Substitutions in a minibinder designed against LexA

The target is the repressor LexA from the Bacteroidota/Chlorobiota group: MRPPLSPRQRQLLAFIERYIQERGFPPSYEEMRTALKVSSLNGIAEMIAALERKGYIRRQPGKSRAINLQQATTAPPDPLPPSRTCETLPILGAGTAENPLVALLRPRGLISVDSEFFALTGQAWVAALVPDDTMAQEGIRQGDVAIIEQNNQPNNGALVYGFAGEQPFLRRYVESGASFELQSSRRGIAPLRNDGKTPLAIIGIVRGILRRL

The starting design is a 94-residue helical minibinder: SFKSFEELLDELEEILLEFLRELKKGKNPGSMFKFFIRIYKFFMKHFNLEELSEEHKEMYEKIAELVEEFIEKVKKGNFDEEDLRKLIEKYRRQ

Structure prediction before any mutation:
């Protein structure tokens, strides 16, 4: 982890970041001085030197507007460590609301996905085939692969995967008083109600969709 | 380091025992989900699905059968800790 910034140094870094984002090139020393209300360019130069020493920016000597933002490093690089950008997930097999674990224990296959793209953070993640077109109005089609974060306490409005009796579902979780229902995006398809008539088991929240054409 | 089948069964038995004890405390929908997560993590910790040797495939299958049988018997009711010990021993002898 880089040495922490003082409040003023953080203020300067934030200004530089925003300026580059908005303008496409770094600010001049005078623009930095004016924005931070510093009385002299010497004050800005000292703060810039501190940002560079702490590894937040890099400069090219002798060039106007030659500041580049640096990403955080905690040490000099060793030889490149193995980059791990992929995680292999089981694709859930057949399961039921009363025994959803069998879907995990008997996966229908494996899929490797970019762990940084999907923000897979060491939580329990799985994949599943989208079972039908009930969410087609939201662009989710039967045969798509859903990337699922296992969680049985979804927020209102979450897209969830699970089992209703012996059938899988992928639908929108909608709270209703002390209960919930699982809504299709399509008109004319009745919601699946949590009313005790059909066993329901929620496996998790759908965080991504992959489609092979 | 790889664990032996015996070591895997010992770890699994602890997970299953904890689940049975939670069931005895009454209805708890959250404990079923927590149990599924623990079983999932158990399998992912001990098995690399991309690189399963024939020996590890056999171990995987036996443990999966055990867990499936456990769930079936718990659903039928009247399944206690002695029954679990007998079930584990059945698979240990294979």
């Amino acid at each position: 982890m880089r040495p922490p910034l003082s409040p003023r140094q953080r203020q300067l870094l934030a200004f530089i970041e925003r300026y580059i984002q908005e303008r496409g090139f770094p600010p001049s020393y005078e623009e930095m001085r004016t924005a931070l209300k510093v009385s002299s360019l010497n004050g800005i130069a000292e703060m810039i030197a501190a940002l560079e020493r702490k590894g937040y920016i890099r400069r090219q000597p002798g060039k106007s507007r030659a500041i580049n933002l640096q990403q955080a490093t905690t040490a000099p690089p060793d030889p490149l460590p193995p980059s791990r950008t992929c995680e292999t997930l089981p694709i859930l097999g057949a399961g039921t609301a009363e025994n959803p674990l069998v879907a995990l224990l008997r996966p229908r296959g494996l899929i490797s996905v970019d762990s940084e793209f999907f923000a897979l953070t060491g939580q329990a993640w799985v994949a599943a085939l989208v079972p039908d077109d009930t969410m087609a109005q939201e662009g989710i089609r039967q045969g798509d692969v859903a990337i699922i974060e296992q969680n049985n306490q979804p927020n209102n409005g979450a897209l969830v995967y699970g089992f209703a009796g012996e059938q899988p579902f992928l639908r929108r979780y909608v709270e209703s008083g002390a209960s919930f229902e699982l809504q299709s995006s399509r008109r004319g398809i009745a919601p699946l109600r949590n009313d005790g008539k059909t066993p329901l088991a929620i496996i998790g929240i759908v965080r991504g969709i992959l489609r092979r054409l | 380091s790889f664990k032996s089948f015996e070591e895997l069964l010992d770890e699994l038995e602890e997970i299953l025992l904890e689940f049975l004890r939670e069931l005895k405390k009454g209805k708890n929908p959250g404990s079923m989900f927590k149990f599924f997560i623990r079983i999932y993590k158990f399998f992912m910790k001990h098995f690399n699905l991309e690189e399963l040797s024939e020996e590890h495939k056999e171990m995987y299958e036996k443990i999966a059968e055990l867990v499936e049988e456990f769930i079936e018997k718990v659903k039928k009711g009247n399944f206690d800790e002695e029954d679990l010990r007998k079930l584990i021993e059945k698979y240990r002898r294979q």

The site centers on a short target helix carrying Pro100, Leu101, Val102, Leu104 and Leu105, flanked by Glu98 and Asn99 on one side and Arg106 on the other. Neighboring strands contribute Thr88, Pro90, Leu110 and Val126, with Ala124 close by and a polar edge from Gln150 to Asn152. The binder meets this surface with its second and third helices and the loop between them. Residues mentioned here belong to the binder up to position 75 and to the target from 88 onward.

All the structures and outcomes are predictions from a model, with no experiment behind them. Each step is compared with the reference, the best design up to that point.

The first step, isoleucine in place of Glu68 on the binder's third helix, is computed to be favorable. The glutamate lies against the target's Leu105 and forms a salt bridge with Arg106, whereas the isoleucine packs against Val102 and Arg106. The binder's Ile39 and Tyr60 also settle onto Leu105, and its Lys75 onto Glu98. Nonpolar packing appears to be worth more here than an ion pair, and this design becomes the reference.

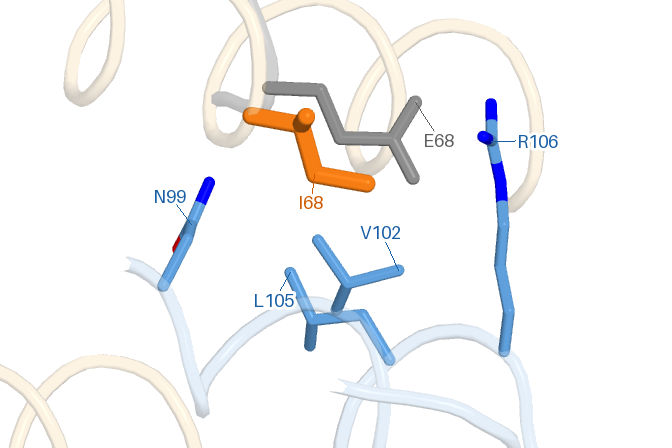
Isoleucine in place of Glu68 near Val102, Leu105 and Arg106, with the old side chain gray, the new one orange and target residues blue. These views use one predicted model apiece and draw its polar contacts as dashes; only those that persist from model to model count as bonds in the text.

Arginine in place of Glu61, on the same helix, makes essentially no difference to the prediction. The salt bridge from the glutamate to the target's Arg106 disappears, and the arginine finds no lasting partner. Since even a charge reversal is tolerated, that bridge probably contributes little. The reference keeps Glu61.

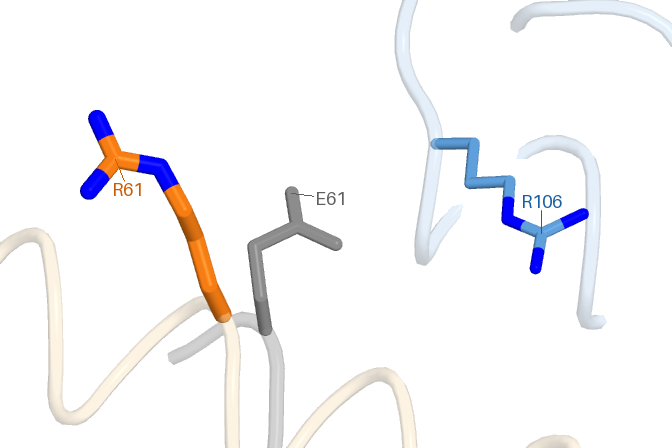
Arginine in place of Glu61, shown with the target's Arg106.

Lysine in place of Ile71 is computed to be neutral. In the reference this third-helix isoleucine rests on the target's Asn99, while the lysine donates a hydrogen bond to the backbone of Glu98. One interaction seems to compensate for the other, and the substitution is not retained.

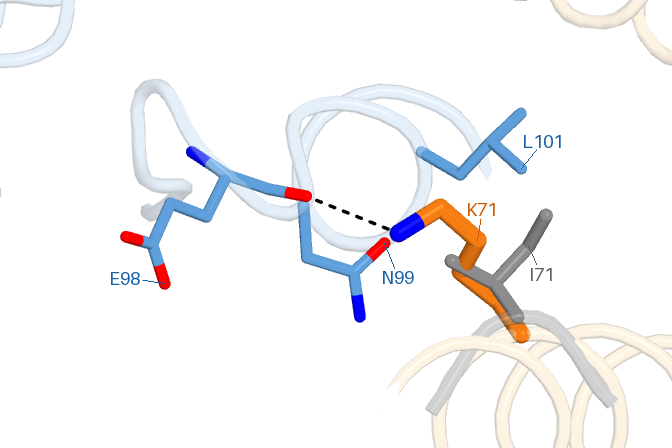
Lysine in place of Ile71, beside the target's Glu98, Asn99 and Leu101.

The next step combines aspartate in place of Tyr40, valine in place of Ile71 and phenylalanine in place of Glu72, and the predicted outcome is about unchanged. Tyr40, on the second helix, sits among the target's Pro90, Leu104, Ala124 and Val126 and hydrogen-bonds to the backbone of Trp125. Aspartate keeps only Leu104 of these but adds a hydrogen bond to Gln150. Val71 still touches Asn99, which position 72 only grazes with either side chain. Losing so much packing without penalty is surprising; the new hydrogen bond may compensate, but the three effects cannot be separated. The reference stands.

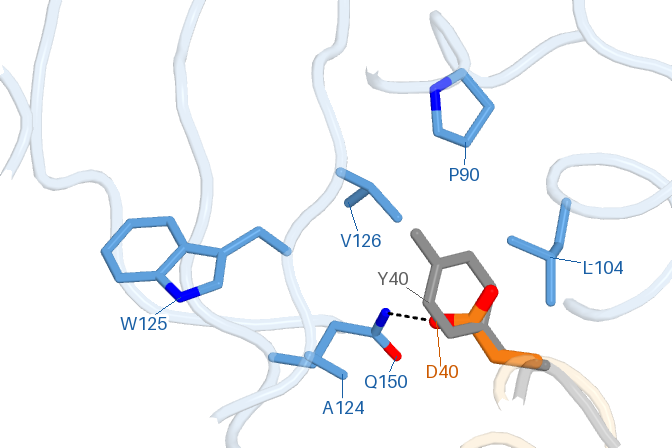
Aspartate in place of Tyr40, among the target's Pro90, Leu104, Ala124, Trp125, Val126 and Gln150.

Asparagine in place of Phe33, tryptophan in place of Leu49 and glutamine in place of Glu50 are together computed to be neutral. The second-helix phenylalanine lies across the target's Gln150, Asn151 and Asn152, and the asparagine instead hydrogen-bonds to Gln150 and the backbone of Asn152. In the binder's loop, Trp49 adds Pro90 to the existing contact with Leu110, and Gln50 preserves the hydrogen bond to Thr88. Meanwhile Ile39 and Ala64 slip off Leu105, so gains and losses may cancel. None of the three is kept.

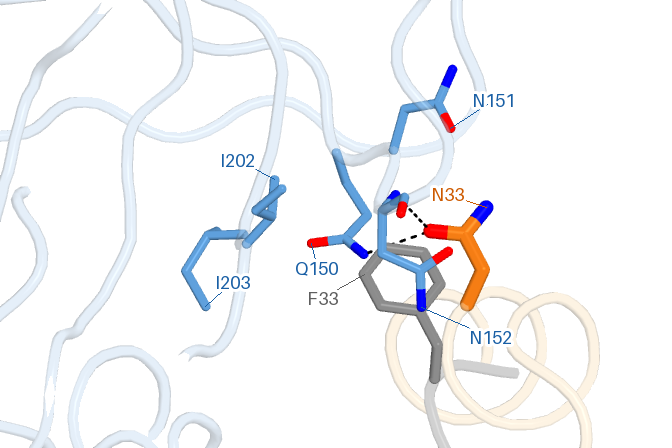
Asparagine in place of Phe33, near the target's Gln150, Asn151 and Asn152.

Leucine in place of Tyr40 is computed to be unfavorable. It still packs against the target's Leu104, Ala124 and Val126, but loses Pro90 and the hydrogen bond to Trp125. The binder's Ile37 also leaves Gln150, and Ile39 and Tyr60 lose their packing on Leu105. Leucine may suffer from having neither the reach of the ring nor a polar bond like the aspartate's to make up for it. Tyr40 stays.

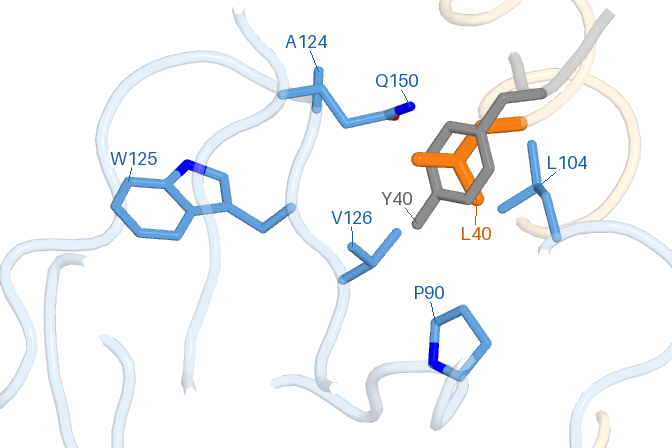
Leucine in place of Tyr40, with the target's Pro90, Leu104, Ala124, Trp125 and Val126.

With serine in place of Glu50, the prediction hardly moves. The shorter side chain gives up the hydrogen bond to the target's Thr88 and only brushes that residue and Leu110. This loop contact looks dispensable, although the reference remains as it is.

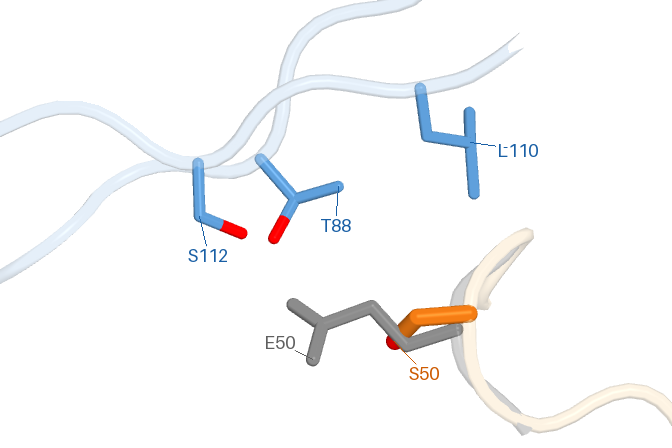
Serine in place of Glu50, near the target's Thr88, Leu110 and Ser112.

Isoleucine in place of Glu50, leucine in place of Ala64 and isoleucine in place of Glu65 form a set that is computed to be unfavorable. Ile50 loses the target's Thr88 and barely reaches Gly109, while Ile65 gives up a marginal contact with Arg106. Ala64, on the third helix, faces Leu105 directly, and the larger leucine extends to Arg106 as well. The whole binder shifts, and Tyr40 loses Leu104, Val126 and its hydrogen bond to Trp125. Extra bulk at 64 could be displacing the binder, though this step does not isolate it. The set is dropped.

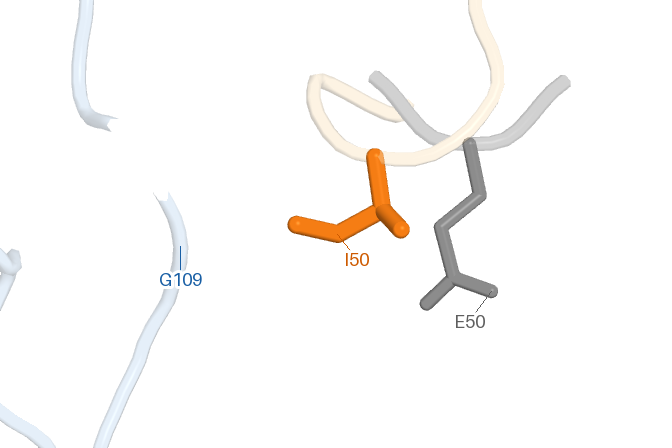
Isoleucine in place of Glu50 near the target's Gly109, with the old binder laid onto the new pose.

Lysine in place of Ala64 is computed to be unfavorable and is set aside. It packs on the target's Leu105 and hydrogen-bonds to its backbone, but the binder's Tyr60 loses its own hydrogen bond and packing there, and Ile39 loses contact too. Taken with the previous step, this suggests that a small residue at 64 leaves its neighbors room to close around Leu105.

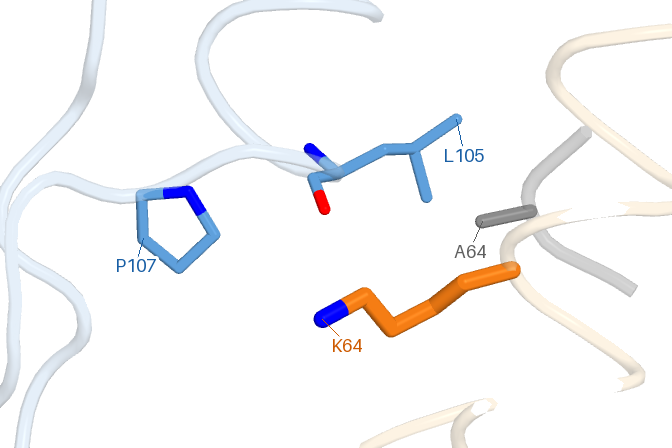
Lysine in place of Ala64, beside the target's Leu105 and Pro107.

For glutamate in place of Lys75, the computed effect is unfavorable. The lysine, farther along the third helix, packs against the target's Glu98 and hydrogen-bonds to its backbone. Glutamate cannot donate that bond, brings like charges together, and scarcely touches Glu98 or Asn99. The position probably needs a donor, and the reference keeps its lysine.

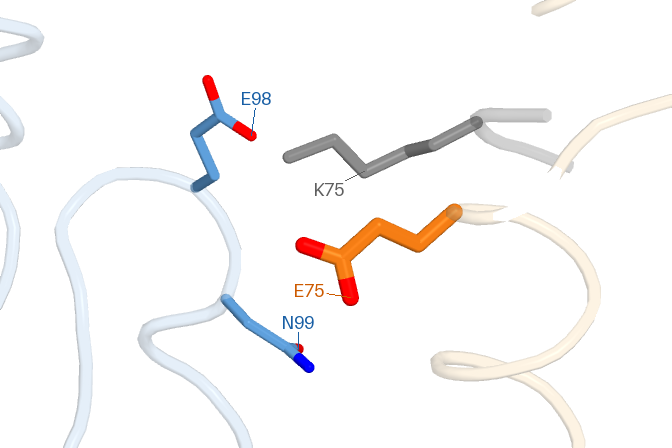
Glutamate in place of Lys75, near the target's Glu98 and Asn99.

Alanine in place of Ile68 is computed to be strongly unfavorable. The packing against the target's Val102 and Arg106 vanishes with nothing to replace it, and the binder's Ile39 comes off Leu105. A methyl group is apparently too short to span the gap, so Ile68 stays.

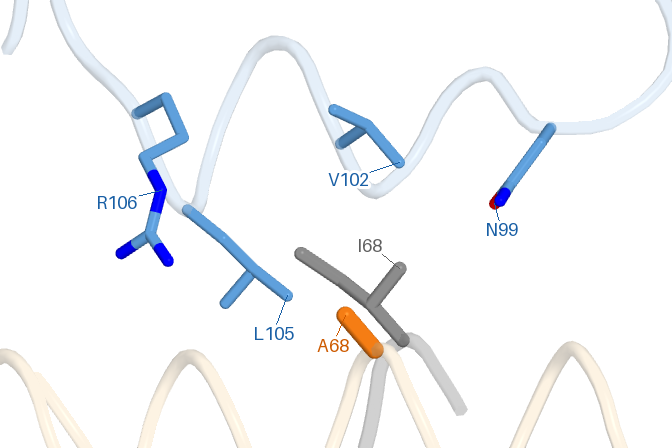
Alanine in place of Ile68, facing the target's Val102, Leu105 and Arg106.

Glutamine in place of Phe36, on the second helix, is computed to be favorable. The phenylalanine touches the target's Pro100 and Leu101, and the glutamine keeps only Leu101. The binder's Phe35 now joins it there, while Glu61 loses its salt bridge. These contacts do not readily explain the gain, since Phe35 makes the same contact in several neutral steps. Gln36 is carried into the new reference.

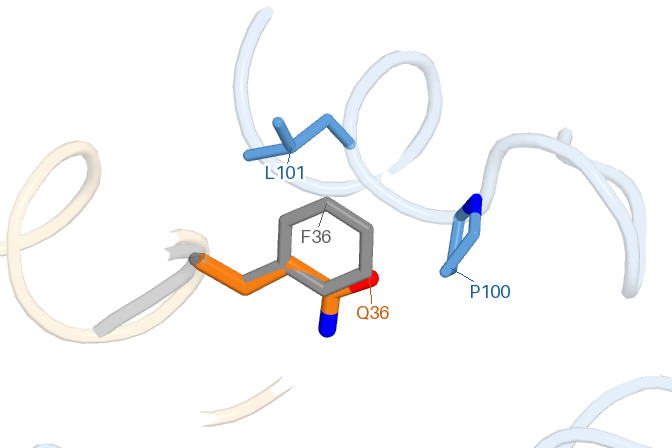
Glutamine in place of Phe36, against the target's Pro100 and Leu101.

Aspartate in place of Ile68 is computed to be unfavorable. It forms a salt bridge with the target's Arg106, as the original glutamate does, but sacrifices the packing on Val102, and the binder's Tyr60 and Ala64 stop packing on Leu105. Isoleucine has now outperformed both acids and alanine, which points to nonpolar bulk as the useful property. It remains in the reference.

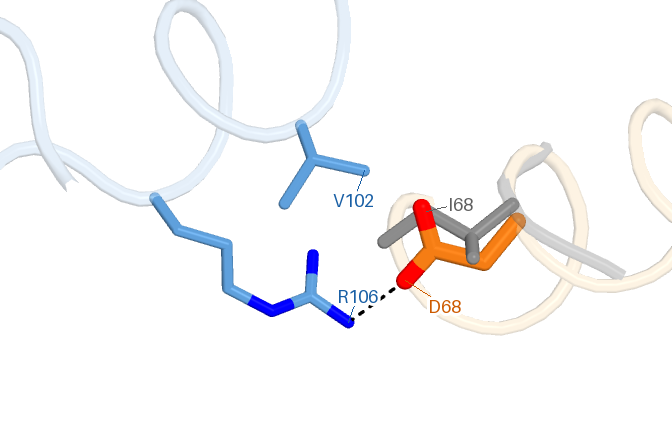
Aspartate in place of Ile68 near the target's Val102 and Arg106, with the old binder laid onto the new pose.

Phenylalanine in place of Tyr40, methionine in place of Ile71 and asparagine in place of Lys75 are jointly computed to be favorable. Phe40 lacks the hydrogen bond to the target's Trp125, but keeps Pro90, Ala124 and Val126 and picks up Leu104, which the tyrosine does not touch in the current reference. Met71 packs on Leu101, as Ile71 does by this stage, and Asn75 maintains the hydrogen bond to the backbone of Glu98 without a charge. The backbone of the binder's Pro29 also gains a hydrogen bond to Asn152. No single substitution can be credited, and all three enter the reference.

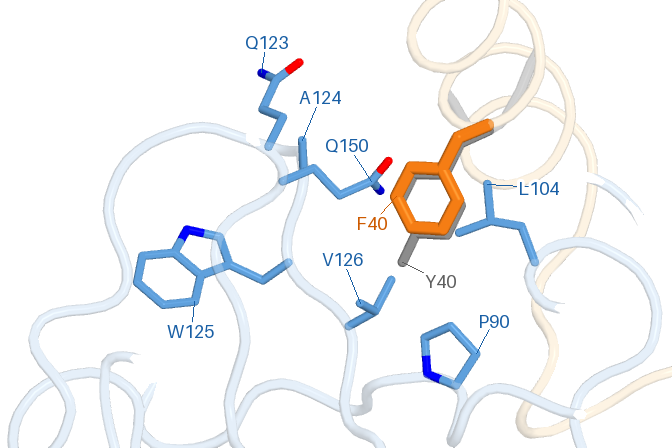
Phenylalanine in place of Tyr40, among the target's Pro90, Leu104, Ala124, Trp125 and Val126.

Leucine in place of Lys41 is computed to have no appreciable effect. This second-helix position only skims the target's Gln123, and the leucine adds a similarly faint contact with Ala124. A hydrogen bond that the reference makes from Gln36 to the target's Gln150 is lost. The position seems too peripheral to benefit from a hydrophobic side chain, and Lys41 stays.

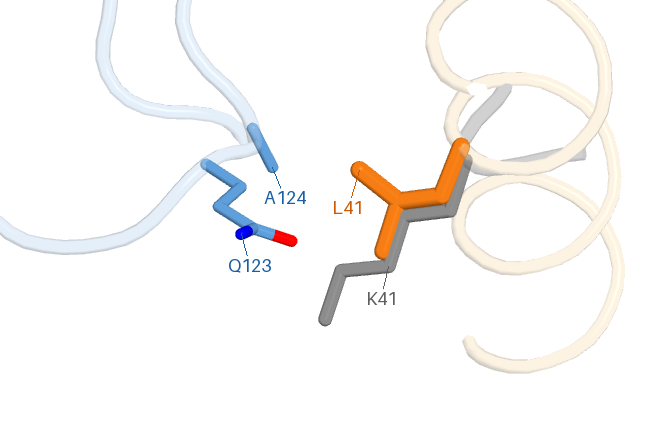
Leucine in place of Lys41, near the target's Gln123 and Ala124.

The best design overall carries Gln36, Phe40, Ile68, Met71 and Asn75. It is computed to be far more favorable than the start, with a confidently predicted interface: SFKSFEELLDELEEILLEFLRELKKGKNPGSMFKFQIRIFKFFMKHFNLEELSEEHKEMYEKIAELVIEFMEKVNKGNFDEEDLRKLIEKYRRQ

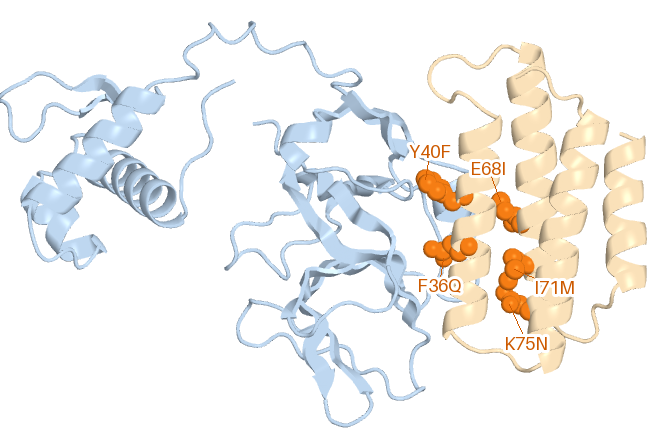
The final complex, with the target pale blue, the binder pale orange and the side chains that differ from the start as orange spheres.

The predictions favor a binder that encloses the target's short hydrophobic helix. Phe35, Gln36, Ile39 and Met71 cover Leu101, while Ile39, Phe43, Tyr60, Ala64 and Val67 surround Leu105. The clearest preferences are a bulky nonpolar residue at 68, against Val102 and Arg106, and a small one at 64. Position 40 does well with an aromatic ring between Pro90, Leu104, Ala124 and Val126, although aspartate is tolerated in one combination. At the margins, the models favor glutamine over phenylalanine at 36, within reach of Gln150, and a hydrogen-bond donor at 75 for the backbone of Glu98. Positions 41, 50 and 61 appear more forgiving. The choices to avoid are alanine or an acid at 68, long side chains at 64, leucine at 40 and glutamate at 75, along with any trade of nonpolar packing for a salt bridge to Arg106.